# Side-chain substitutions in a minibinder against a YqcC-like protein

The target was a YqcC-like domain-containing protein from Kangiellaceae. Its site spanned helices and loops, combining nonpolar patches with an acidic edge.

Target sequence: MSSIDWLTKYIEIFDRIEEHMLELELWSESHPGHHKLQSSMPFCVDTLQLEEWLQFVFLPKMREYVEEERLPPGPAQITPIAEETYKDQPELKSLIELLRKFDEISHLSHLH

Starting binder, 80 residues: QEEELERRAERLARAFVQQFLQFRAWFMPDDDDDDEEEAERRREAFEEFAEAAADALAEKYGLDEDLARLIRREFRRLLQ

Predicted complex (target, then binder):
């Protein structure tokens, strides 16, 4: 599979994640504050909710890679944190599945 | 039950460590001017970071103390 094919898969999954977050009303209308995005902790676990990290840190950086025609570094493992975060919210299972697909794309794109 | 808790702790610790390493790869890809010194600084920062990170994770997600302790242990193991 070529780099262009992987870039297309990434673009599709990023679009699906954003669309799904909008449908679930997880997409914030207000910025959490720039200082909260500058955490050195994984997932900004000390300053952001997971959905805020997805919206304001993860998706912008991932889209920057694909806009530059670069594959994001991998492999990623977002699914375990998402499963723990949303374990009591069955309506969010579909978002977890999209993140699982991202982790899979991240893993497969780096098999070479 | 204890095996399941350990499996959860390992999964979370691996994801957390993976994201920490990915943060460097995603945001600071060209930080090589003092490679040997930078690598040592990163290792030391990660070791000091591991306990705080496990505590932050436990607080954020309401993990009990046994799970948080297992996560801390996995963080330290992954440093070796």
């Amino acid at each position: 599979m070529s780099s262009i094919d992987w870039l297309t898969k990434y673009i599709e999954i990023f679009d699906r994640i954003e669309e799904h977050m909008l449908e679930l009303e997880l997409w914030s209308e207000s910025h959490p504050g720039h200082h909260k995005l500058q955490s050195s902790m994984p997932f900004c676990v000390d300053t952001l909710q997971l959905e805020e990290w997805l919206q304001f840190v993860f998706l912008p950086k991932m889209r920057e890679y694909v806009e530059e025609e670069r594959l994001p570094p991998g492999p990623a493992q977002i699914t375990p944190i998402a499963e723990e975060t949303y374990k009591d919210q069955p309506e969010l299972k579909s978002l977890i599945e999209l993140l699982r697909k991202f982790d899979e794309i991240s893993h497969l794109s780096h098999l070479h | 039950q204890e095996e399941e808790l350990e499996r959860r702790a390992e999964r979370l610790a691996r994801a957390f460590v993976q994201q920490f390493l990915q943060f460097r790869a995603w945001f600071m890809p060209d930080d090589d001017d003092d490679d040997e010194e930078e690598a040592e600084r990163r290792r030391e920062a990660f070791e000091e970071f591991a306990e705080a990170a496990a505590d932050a994770l436990a607080e954020k997600y309401g993990l009990d103390e046994d799970l948080a302790r297992l996560i801390r242990r996995e963080f330290r193991r992954l440093l070796q």

Binder helix 1 ran from target E83 and E84, past target P42 and F43, to target Y65 and P73, while helix 2 lay against target M41, V45 and T85. All structures, and all gains or losses in binding, were computed rather than measured. Residues below belong to the binder unless assigned to the target.

## 1. A52K and L63M

A52 in helix 2 grazed target M41, and loop residue L63 grazed target E84. Carrying A52K and L63M, the candidate was essentially unchanged in predicted binding, so the starting design remained the current lead. K52 rested on target M41, but Q19 lost packing against target P42 and W53, so gains and losses may have cancelled.

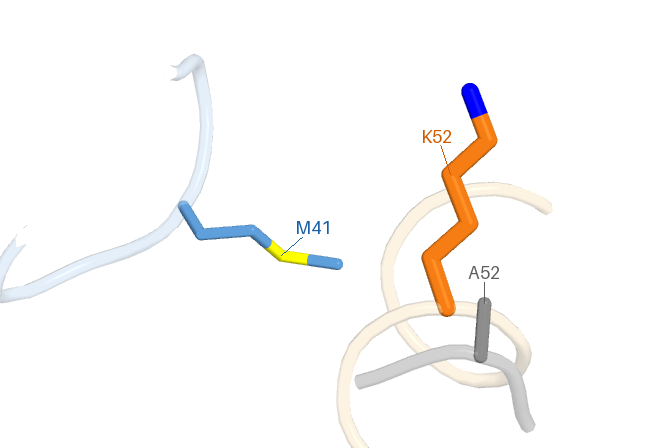
A52K beside target M41, with the old side chain gray, the new one orange and the target blue. Here and below, any dashes link polar atoms that lie close in one sampled model; the discussion ignores those that don't recur across predictions.

## 2. R8Y and R14Q

In helix 1, R8 formed a salt bridge with target E84 near the like-charged target K87, and R14 brushed target Q77. With R8Y and R14Q in place, the candidate roughly matched the lead in the predictions and was not kept. Y8 packed against and hydrogen-bonded to target E84, plausibly compensating for the salt bridge.

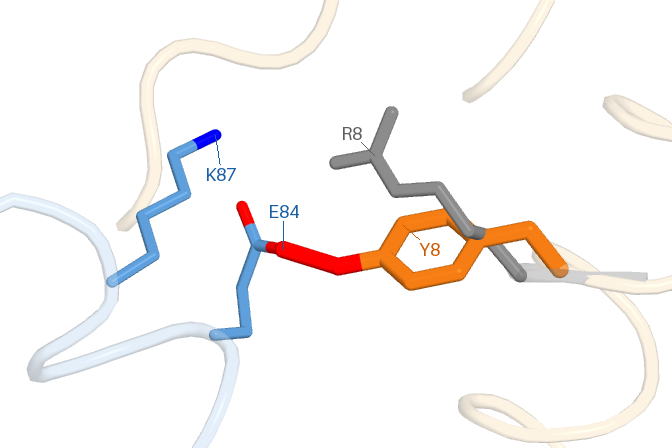
R8Y with target E84 and K87.

## 3. R11F and L12I

R11 lay on target P80 and paired with target E83, while L12 contacted target I81 and E84. Once R11F and L12I were introduced, predicted binding became weaker. No reliable complex emerged, although the inability of phenylalanine to form a salt bridge was a possible cause.

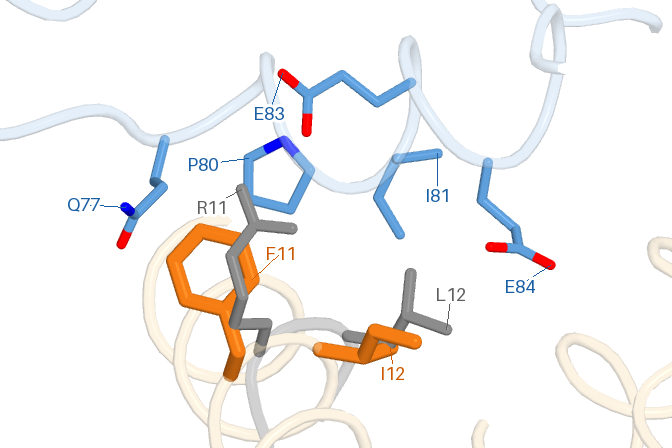
R11F and L12I with target P80, I81, E83 and E84.

## 4. A52E and K60R

A52 scarcely reached target M41. K60, also in helix 2, contacted target V45 and Q49 and hydrogen-bonded to the backbone of target L48. With A52E and K60R installed, the candidate was predicted to be a superior binder and became the current lead. E52 packed against target M41, and R60 bonded to the backbones of target V45 and L48. Arginine's branched tip can bridge carbonyls, which may have suited this loop, but neither substitution was tested alone.

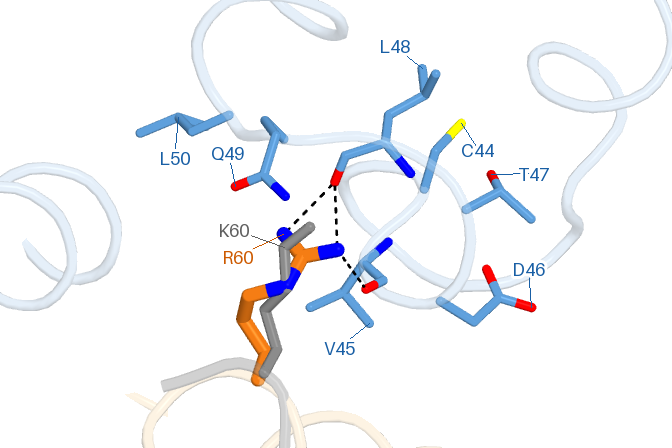
K60R with target V45, L48, Q49 and their neighbours.

## 5. R8E and L12F

R8 paired with target E84, against which L12 also rested. R8E and L12F weakened predicted binding, and the binder could not be placed reliably. Repulsion between E8 and target E84, or crowding by the phenyl ring, could have contributed.

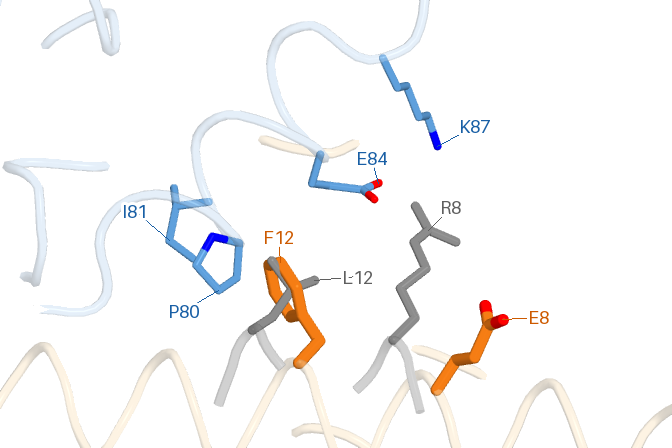
L12F and R8E with target P80, I81, E84 and K87.

## 6. Q19L and R60P

Q19 in helix 1 sat against target P42, F43 and W53, and R60 held the backbones of target V45 and L48. Carrying Q19L and R60P, the candidate was impaired in computed binding relative to the lead. Its placement was uncertain. Proline cannot donate arginine's hydrogen bonds and may have distorted helix 2, while leucine lacks glutamine's amide.

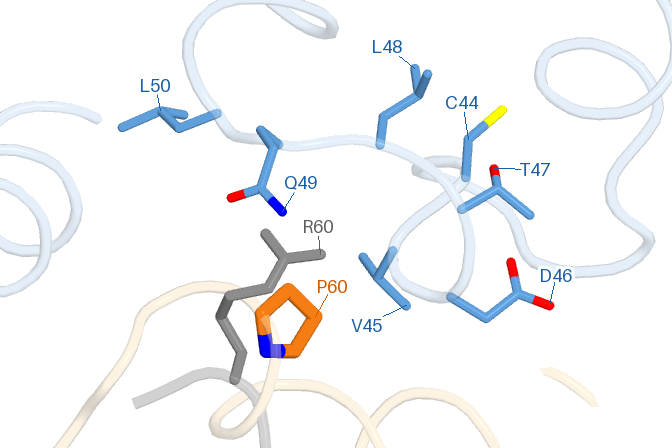
R60P with target V45, L48, Q49 and their neighbours.

## 7. R14E and A68V

R14 only skimmed target Q77, and A68 in helix 3 had no lasting target contact. With R14E and A68V in place, the candidate was predicted to outbind the lead and replaced it. Neither position gained contacts, though W26 now reached target W53. The contacts offered no clear explanation.

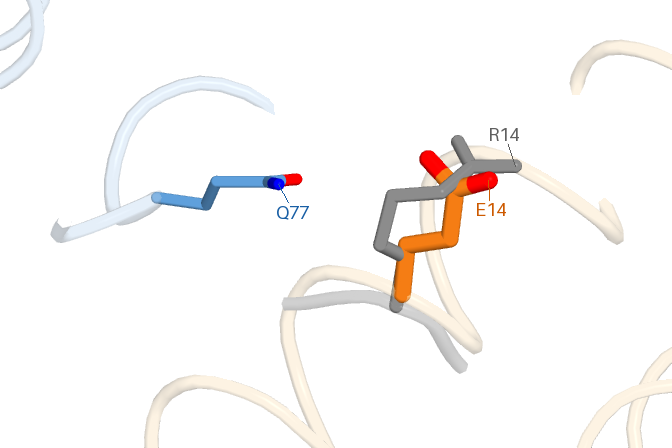
R14E beside target Q77.

## 8. Q19P and A53Q

Q19 contacted target P42, F43 and W53, and A53 in helix 2 grazed target M41. Once Q19P and A53Q were introduced, the candidate became a far weaker binder in the predictions, with no dependable bound structure. Proline lacks a backbone amide hydrogen and may have disrupted helix 1 at the centre of the interface.

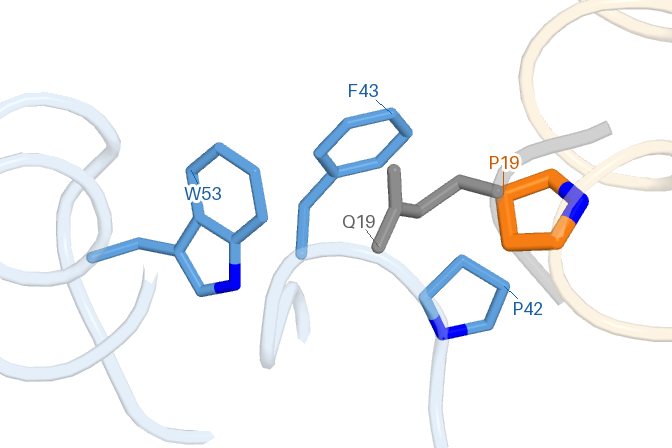
Q19P with target P42, F43 and W53.

## 9. F27L and Y61L

F27 in helix 1 contacted target V57 and K61. Y61 in helix 2 lay on target E84 and T85, hydrogen-bonding to the latter. With F27L and Y61L installed, the candidate was computed to be roughly equivalent, and the lead stood. L27 lost steady contact, while L61 still met target T85. Neither ring seemed essential, although new packing of F49 against target M41 may have compensated.

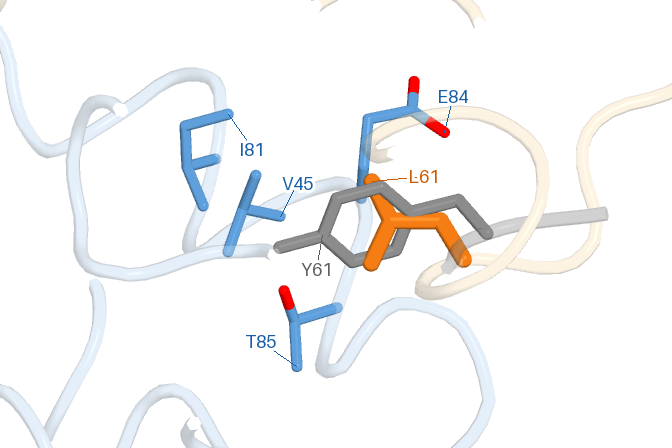
Y61L with target V45, I81, E84 and T85.

## 10. Y61H and L63G

Y61 engaged target E84 and T85, and L63 lightly touched target E84. Y61H and L63G weakened modelled binding. H61 preserved the tyrosine's packing and hydrogen bond, and G63 gave up only a marginal contact, so the interface did not explain the decline. Glycine may have loosened the loop, or histidine may have been too polar.

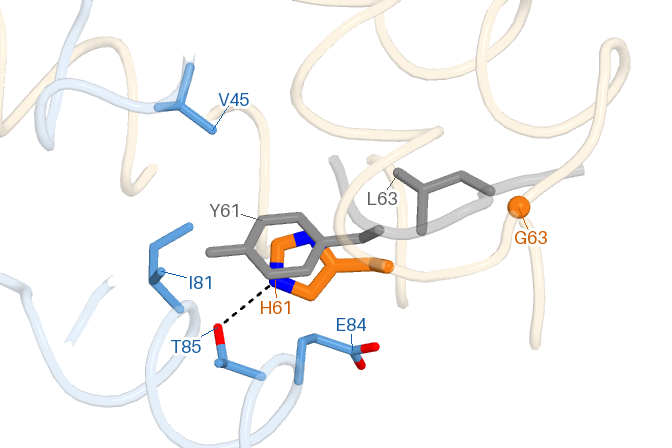
Y61H and L63G with target V45, I81, E84 and T85.

## 11. L12K and F27Q

L12 rested on target E84, and F27 on target V57 and K61. Carrying L12K and F27Q, the candidate was severely impaired in predicted binding and had no trustworthy placement. Both substitutions made nonpolar contacts polar. Despite the nearby acid, partly burying a lysine beside target P80 and I81 may have been costly.

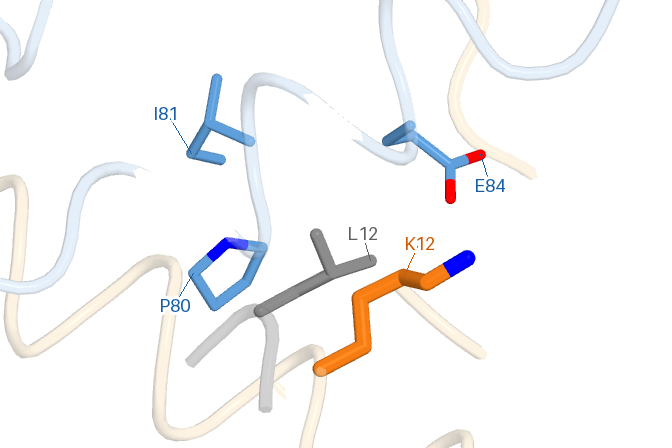
L12K laid onto the earlier design's pose, with target P80, I81 and E84.

## 12. E14L and F16A

In helix 1, E14 brushed target Q77, while F16 contacted target P42, F43, V45 and I81. With E14L and F16A in place, the candidate was expected to outbind the current lead and succeeded it. L14 packed against target Q77, and A16 retained only target P42. A15, A53 and A56 newly met target F43, P42 and M41, respectively. Removing the ring may have let both helices settle closer, although E14L could also have contributed.

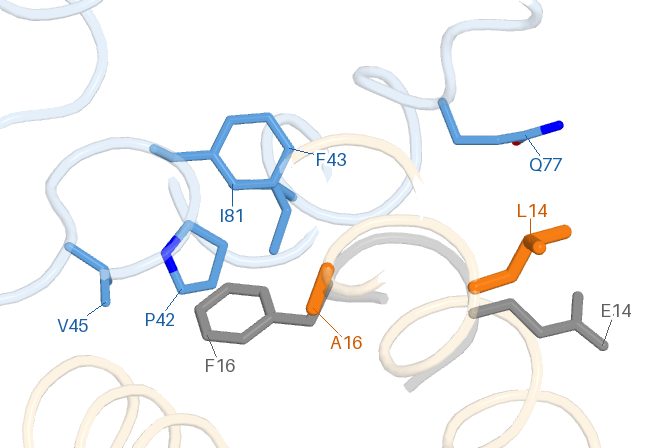
F16A and E14L with target P42, F43, V45, Q77 and I81.

## 13. L12I and Y61F

L12 now touched target P80 and E84, and Y61 contacted target V45, I81, E84 and T85, hydrogen-bonding to the threonine. Once L12I and Y61F were introduced, predicted binding became neither appreciably tighter nor weaker, and the lead was retained. I12 lost target P80, and F61 lost target V45 and the hydrogen bond, suggesting that the hydroxyl was dispensable.

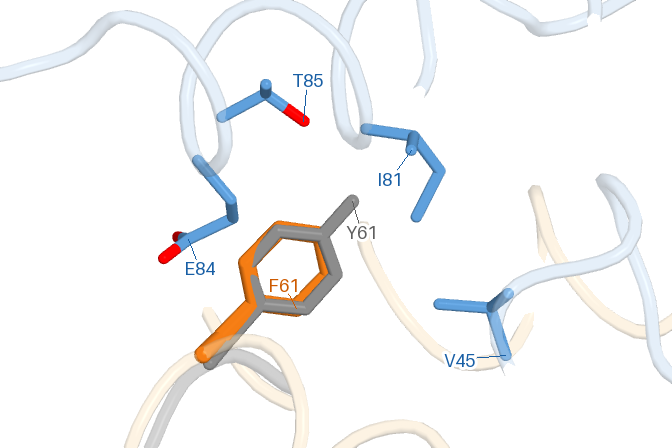
Y61F with target V45, I81, E84 and T85.

## 14. Q18A and Y61L

Q18 in helix 1 lay on target P75 and Q77, and Y61 on target V45, I81, E84 and T85. With Q18A and Y61L installed, the candidate was modelled as a superior binder and became the current lead. A18 kept target Q77, and L61 kept target E84 and T85. L12 and A15 gained target I81, and F23 reached target S40. The smaller side chains may together have let helix 1 seat better.

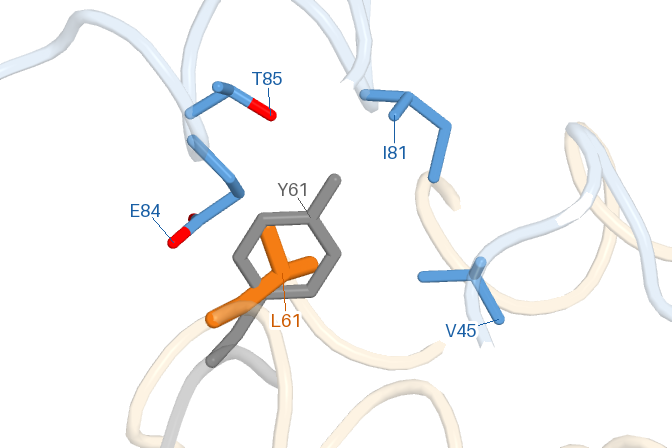
Y61L with target V45, I81, E84 and T85.

## 15. Q19N and R24H

Q19 packed against target P42, F43 and W53, whereas R24 in helix 1 made no persistent contact. Q19N and R24H weakened predicted binding. H24 met target S40, and N19 hydrogen-bonded to the backbone of target F43, but both N19 and W26 lost target W53. Asparagine, one methylene shorter, may have lacked the necessary reach.

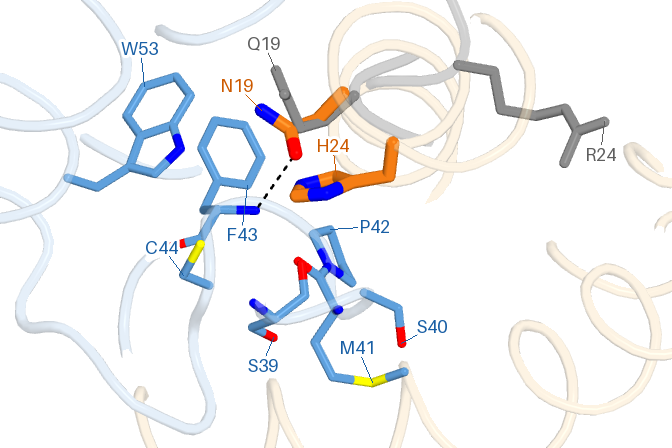
Q19N and R24H with target S40, P42, F43 and W53.

## 16. L14E and Q19N

In this lead, L14 only grazed target Q77, and Q19 spanned target P42, F43 and W53. Carrying L14E and Q19N, the candidate was impaired in computed binding. E14 remained peripheral, while N19 again traded target W53 for a bond to the backbone of target F43, apparently a poor exchange.

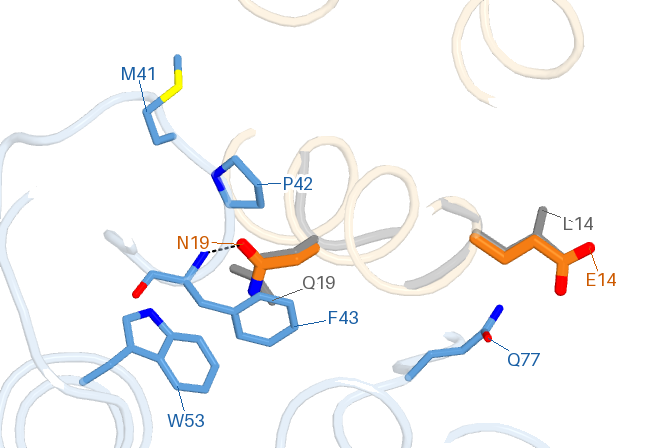
Q19N and L14E with target P42, F43, W53 and Q77.

## 17. Q1S and Q19N

The terminal Q1 had no stable target contact, while Q19 touched target P42, F43 and W53. With Q1S and Q19N in place, the candidate was predicted to underperform the lead. S1 stayed unengaged and N19 made the same exchange, pointing to the shorter amide as the likelier cause.

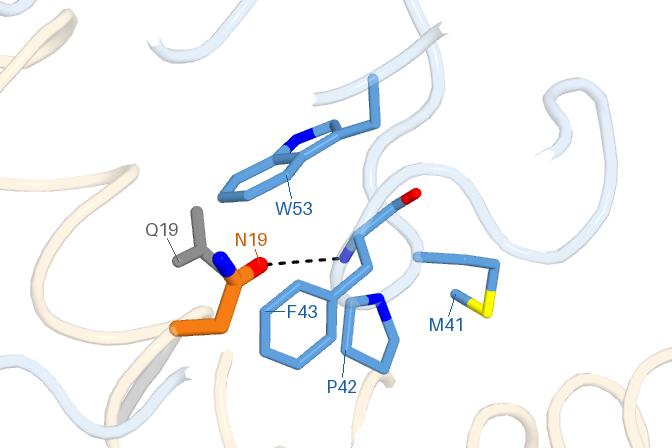
Q19N with target M41, P42, F43 and W53.

## 18. Q19N and A54S

Q19 rested on target P42, F43 and W53, and A54 in helix 2 lacked a consistent target contact. Once Q19N and A54S were introduced, predicted binding became far weaker. N19 behaved as before and S54 stayed off the target, leaving the size of the drop unexplained. Serine's lower helix propensity may have added a penalty.

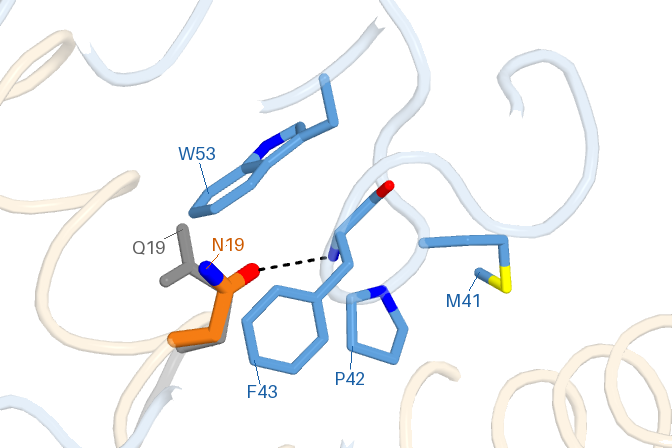
Q19N with target M41, P42, F43 and W53.

## The resulting design and what the predictions favored

Candidate 14 was the best overall, with predicted binding far better than that of the start and a confidently modelled interface. It carried R14L (by way of R14E), F16A, Q18A, A52E, K60R, Y61L and A68V.

Final sequence: QEEELERRAERLALAAVAQFLQFRAWFMPDDDDDDEEEAERRREAFEEFAEEAADALAERLGLDEDLVRLIRREFRRLLQ

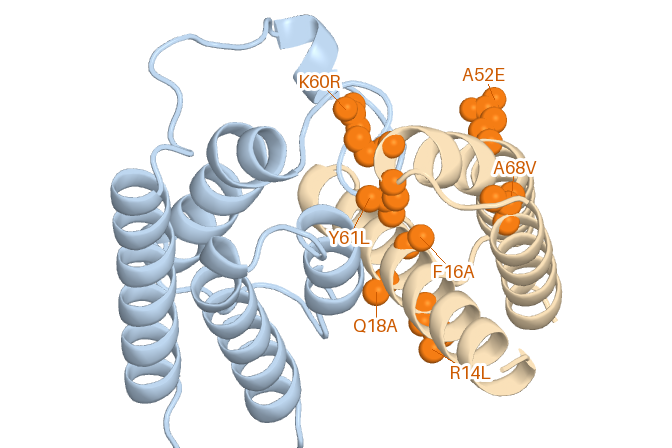
The final complex, with the target pale blue, the binder pale orange and side chains that differ from the start as orange spheres.

Because substitutions came in pairs, preferences at single positions remained inferences. The predictions favored glutamine at 19, long enough to span target P42, F43 and W53, and an aliphatic residue at 12 beside target P80, I81 and E84. They also favored arginine at 60, bonded to the target's loop backbone, and partners for the acidic edge: R11 for target E83, and arginine or a neutral donor such as tyrosine at 8 for target E84. W26, never varied, packed broadly against target W53, K61, M62, Y65 and P73.

Small residues suited the closely apposed surfaces, with alanine at 16 and 18 joining those at 15, 53 and 56. Leucine sufficed at 61 without a hydrogen bond. The predictions disfavored candidates that replaced Q19, put proline in an interface helix, or placed lysine or phenylalanine at 12. Glutamate at 8, phenylalanine at 11 and glycine at 63 likewise appeared only in candidates predicted to bind more weakly.